Interviewer: The binder covers a patch of helices, strands and loops on Streptomyces polynucleotide kinase-phosphatase.

The target sequence is MADAVLPDPVLIVLLGAAGSGKSALAGAWPPSAVLELDEFRERICDDPIDEDATDEAVHVLGEVLEARLARRLTTVVDADGPDRVVRAKLLDIAGRHRVPAAALIMTTPLETCLERNARRPPERRVPDDVVRLQYAETVDATPGLPGEGFGHVEAVYGGPMRLVS

The starting minibinder is SPEEFDSLEDLLERLKEELEEKARELLEDDELSESEKRDLISEALFEFYLENRDSFAQFSDEPGSFADIFNNIYSKFVERLRQ

What does that surface offer?

Designer: A largely nonpolar centre around target I105, V139 and P143, bordered by charged E111, D140 and R162. The binder's second and third helices cover it. Every structure and outcome we discuss is computed, not measured.

Interviewer: Binder R53 rests on target P143 and P146, F70 on V139, and N71 on L110. Might R53G/F70H/N71F be expected to bind more poorly?

Designer: No, it should bind better, and it becomes the running best. G53 gives up most contact, but H70 keeps V139 and hydrogen-bonds to target Y135, while F71 packs against L110 and Y135. Engaging that tyrosine's ring and polar group may explain the gain, though no replacement is isolated.

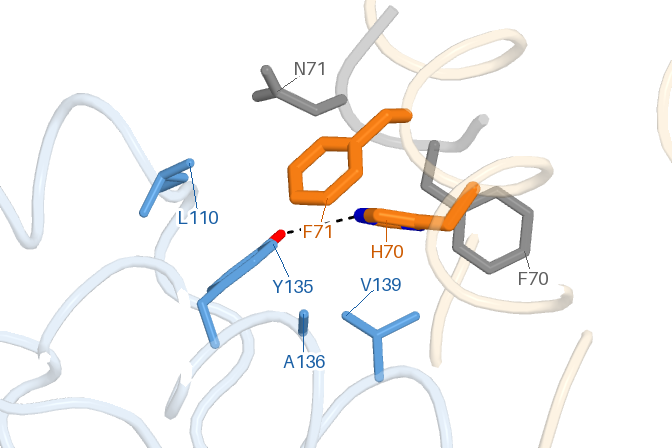
F70H and N71F near target L110, Y135 and V139, with old side chains gray, new ones orange and target residues blue. Dashes in these pictures mark polar contacts in a single prediction; the text goes by what most predictions agree on, which may be fewer bonds.

Interviewer: Binder E3 has no steady contact, F46 lies on target I105, T107, V139 and T142, and F66 on V139, D140 and P143. Is E3R/F46Y/F66Y predicted to bind better or worse than the running best?

Designer: Much worse, by prediction. R3 stays uninvolved and Y46 keeps its partners, but Y66 loses its packing and backbone hydrogen bond to D140. Added hydroxyls may suit this nonpolar centre poorly.

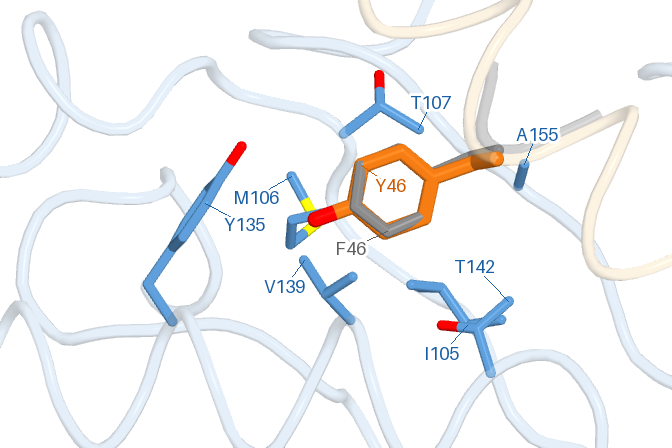
F46Y among target I105, T107, V139 and T142.

Interviewer: Binder E36 pairs with target R162, A67 touches A136, V139 and D140, and H70 holds Y135. Does modelled binding get worse or better with E36V/A67K/H70D?

Designer: Far worse, most likely. None of the new residues makes steady contact. Valine cannot form the salt bridge, and two charges probably fit badly beside V139.

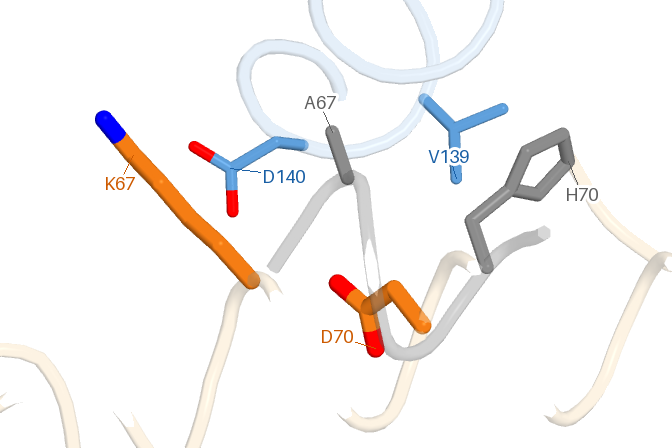
A67K and H70D near target V139 and D140, with the old binder laid onto the new pose.

Interviewer: Binder L50 nestles among target I105, T142 and V153 through A155, while E36 and H70 hold R162 and Y135. Is E36W/L50Q/H70L likely to hurt the interaction?

Designer: Yes, probably severely. No reliable bound arrangement emerges, so I can only infer that losing two polar links and putting an amide in a greasy site is costly.

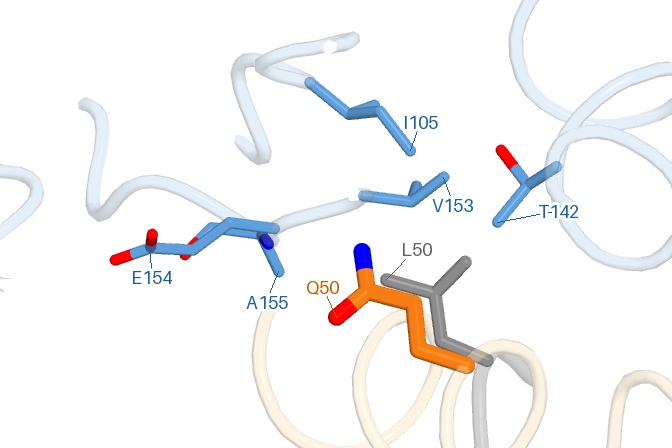
L50Q near target I105, T142 and A155, with the variant laid onto the earlier pose.

Interviewer: Binder S65 grazes target D140, F66 covers V139 and P143, and H70 bonds to Y135. Is S65N/F66E/H70T predicted to be affinity-enhancing, affinity-reducing or neutral?

Designer: Strongly affinity-reducing, in the prediction, with no trustworthy placement. Two rings disappear, and E66 would plausibly put negative charge beside D140.

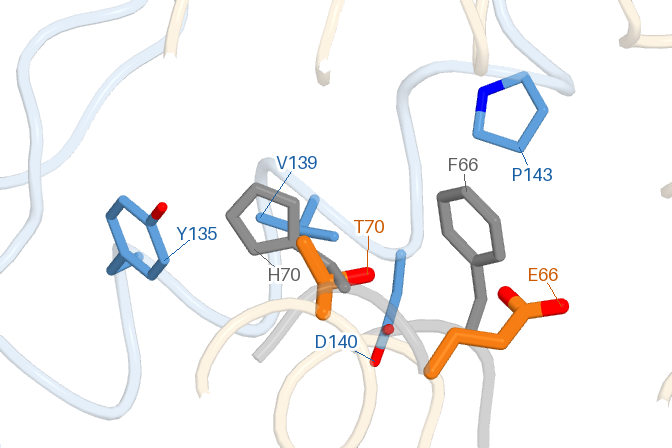
F66E and H70T near target Y135, V139, D140 and P143.

Interviewer: Binder L15 is away from the interface, R38 pairs with target E111, and G64's backbone bonds to D140. Is L15F/R38V/G64S worth synthesizing if I want a design predicted to bind more tightly?

Designer: No, it is expected to bind far worse. F15 contributes no contact, V38 trades the salt bridge for packing on P109, and S64 only brushes D140. Glycine may permit a loop shape that serine disfavors.

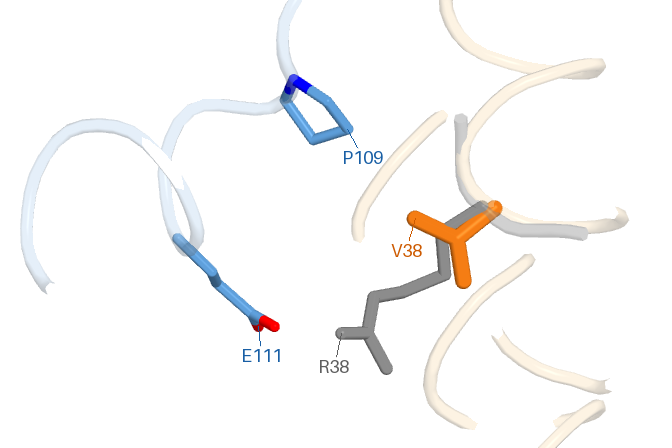
R38V beside target P109 and E111.

Interviewer: Binder E43 leans on target Y157, Y49 on T142, and H70 on Y135 and V139. Might E43D/Y49R/H70L be expected to bind more poorly?

Designer: Yes, much poorer binding is expected, and its position on the target is uncertain. Every variant so far that replaces H70 fares badly, consistent with its hydrogen bond mattering, but each carries other replacements.

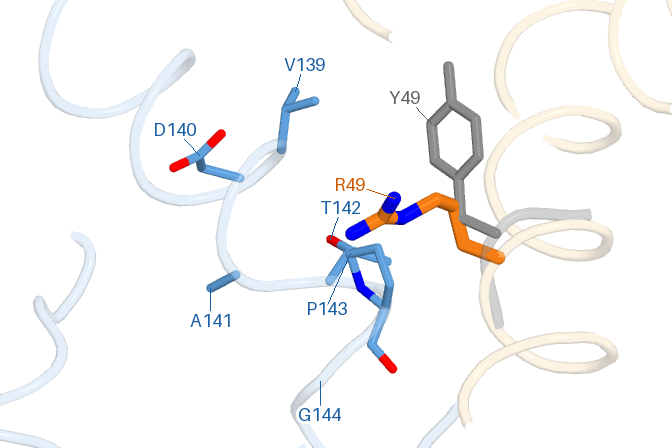
Y49R near target T142 and P143, with the variant laid onto the earlier pose.

Interviewer: Binder E43 touches target Y157, L50 fills the site by I105, and F71 covers L110 and Y135. Should I expect better or worse from E43Q/L50E/F71L?

Designer: Worse; predicted binding drops sharply, leaving no credible complex. Burying glutamate near target E154 is a plausible cause, echoing the earlier polar replacement of L50.

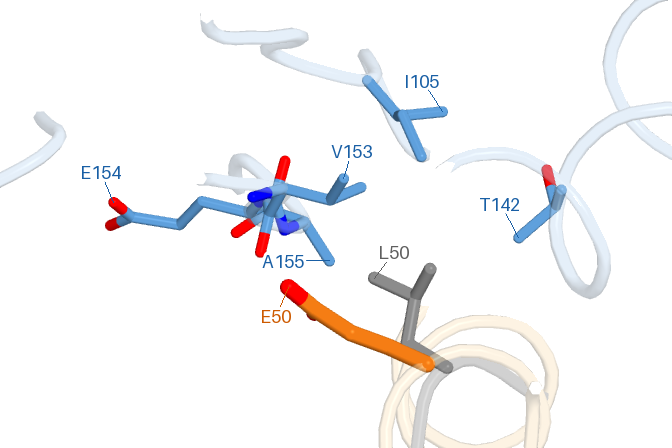
L50E near target I105 and E154, with the variant laid onto the earlier pose.

Interviewer: Binder A44 and A57 make no steady contact, and A67 sits against target A136, V139 and D140. Which way does computed binding go with A44F/A57L/A67S?

Designer: Better, most likely, so these replacements join the running best. F44 stays off the target, and small S67 keeps alanine's contacts. L57 reaches P143 and G144, and that extra nonpolar coverage may be what helps.

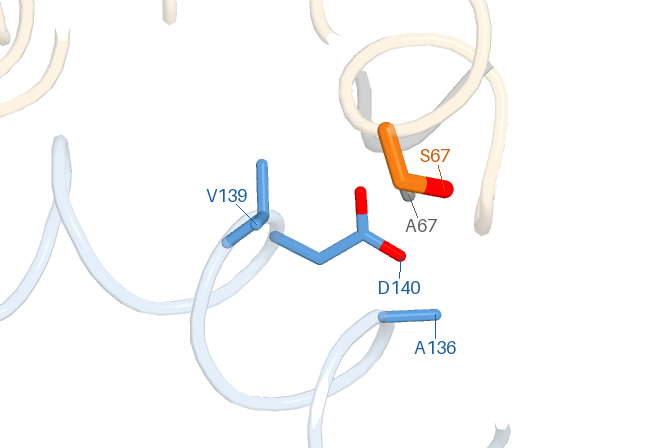
A67S beside target A136, V139 and D140.

Interviewer: Binder F46 spans target I105, T107, V139 and T142, Y49 now skims T142 and P143, and S75 has no steady partner. Is F46I/Y49M/S75N likely to hurt?

Designer: Yes, it likely does. M49 packs on V139 and P143 and N75 adds no contact, while I46 retains only T107. Isoleucine seems too short to span the ring's site.

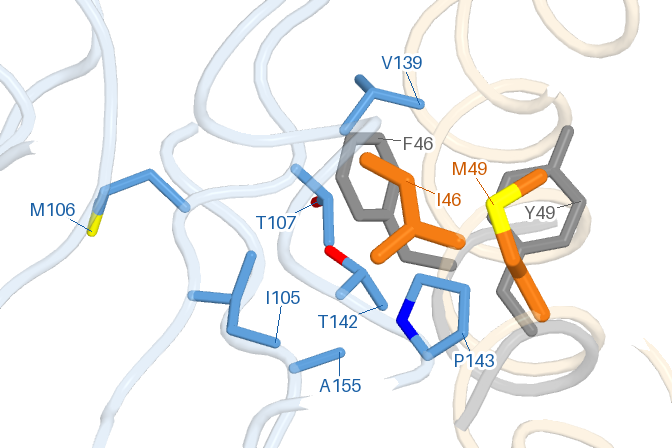
F46I and Y49M near target T107, V139 and P143.

Interviewer: Binder D10 lies outside the interface, E43 touches target Y157, and F46 fills the centre. How would you categorise D10A/E43H/F46I?

Designer: Affinity-neutral, as modelled, so the running best stays. A10 makes no contact and I46 again keeps only T107. However, H43 packs on T107 and A155 through Y157 and hydrogen-bonds to A155's backbone, perhaps compensating.

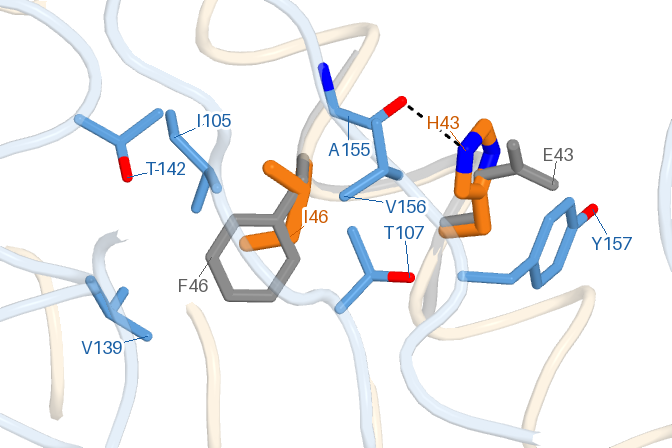
F46I and E43H near target T107, A155 and Y157.

Interviewer: Binder E79 has no steady partner, unlike E43 on target Y157 and the central F46. Is E43H/F46I/E79A worth making if my goal is higher predicted affinity?

Designer: Probably not; predicted binding looks unchanged. A79 stays uninvolved, I46 touches I105, T107 and A155, and H43 repeats its contacts. That supports compensation, though E43H is never tried alone.

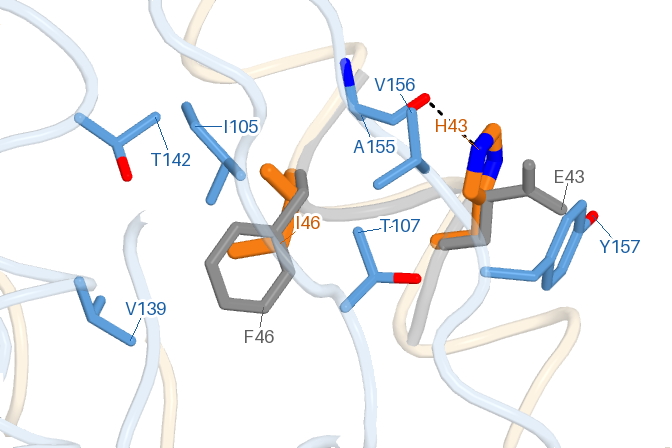
F46I and E43H near target I105, T107 and A155.

Interviewer: Binder R38 pairs with target E111, D39 lies on Y157 and G159, and F46 reaches from I105 to T142. Might R38K/D39V/F46I be expected to bind more poorly?

Designer: Yes, poorer binding is expected. K38 preserves the salt bridge and V39 touches P109 and Y157. I46 loses V139 and T142, this time without H43 to offset a likely packing deficit.

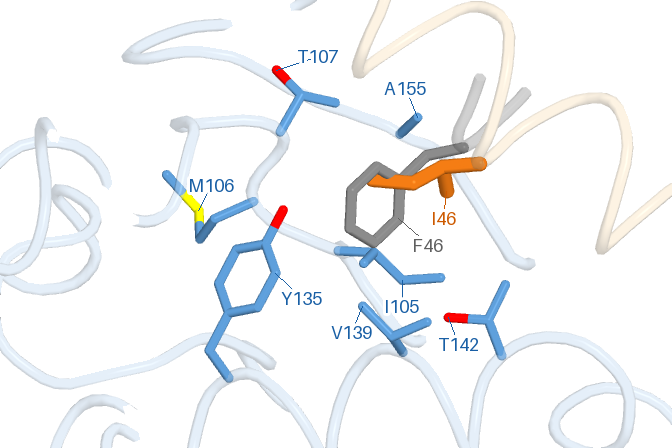
F46I among target I105, T107, V139 and T142.

Interviewer: Binder D39 touches target Y157 and G159, L57 covers P143 and G144, and F71 meets L110 and Y135. Is D39A/L57M/F71M better or worse than the running best?

Designer: Neither; it is predicted to bind about the same and is not carried forward. A39 keeps Y157, M57 keeps both partners, and M71 keeps Y135. Flexible, nonpolar methionine appears adequate at these edges.

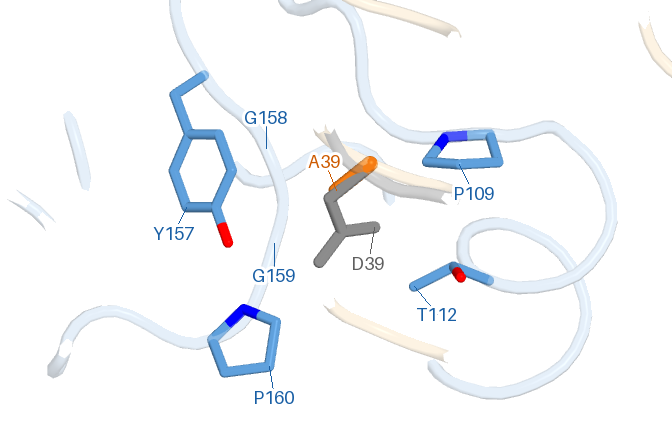
D39A near target Y157 and G159.

Interviewer: Binder E36 pairs with target R162, S42 bonds to T107's backbone and touches P109, and F46 occupies the centre. Does predicted binding get worse or better with E36Q/S42G/F46L?

Designer: Much worse, most likely. Q36 loses the salt bridge, G42 loses the hydrogen bond, and L46 holds only T107. Three anchors on one helix weaken together, which probably explains the drop.

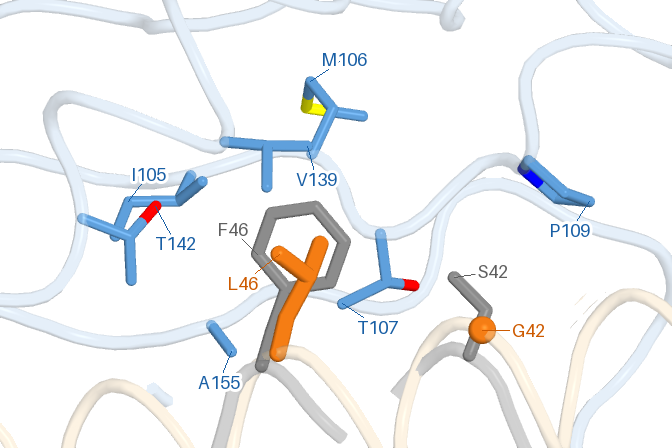
F46L and S42G near target T107, P109 and V139.

Interviewer: Which design comes out best overall?

Designer: The one carrying R53G/F70H/N71F and A44F/A57L/A67S, predicted to bind better than the start through a confidently modelled interface.

Its sequence is SPEEFDSLEDLLERLKEELEEKARELLEDDELSESEKRDLISEFLFEFYLENGDSFLQFSDEPGSFSDIHFNIYSKFVERLRQ

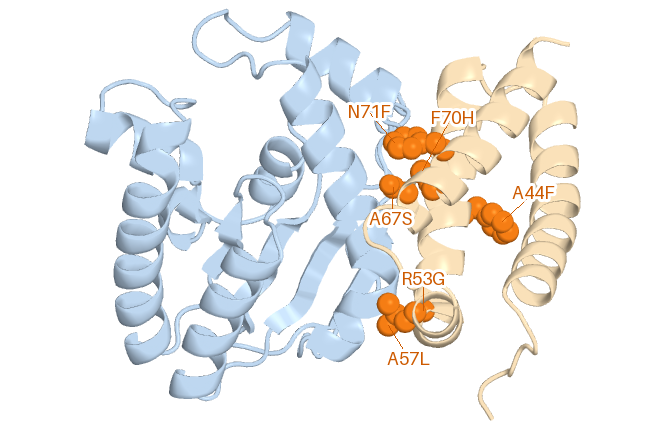
The whole final complex, with the target pale blue, the binder pale orange and side chains differing from the start as orange spheres.

Interviewer: What does this target want from a binder?

Designer: The predictions favor a nonpolar core, with binder F46, L50 and F66 covering target I105, V139 and P143. They also favor a small residue at binder position 67, H70 bonding to target Y135, and sizeable nonpolar side chains at 57 and 71.

Around that core, they favor an acid at binder 36 for target R162, a base at 38 for E111, S42 for T107's backbone, and glycine at 64 near D140. Binder Y74 also hydrogen-bonds to E111, but is never varied.

They disfavor charged or polar replacements in the core, lost salt bridges, and shrinking F46 without compensation such as H43 may provide. Because replacements come in groups, each preference remains an inference.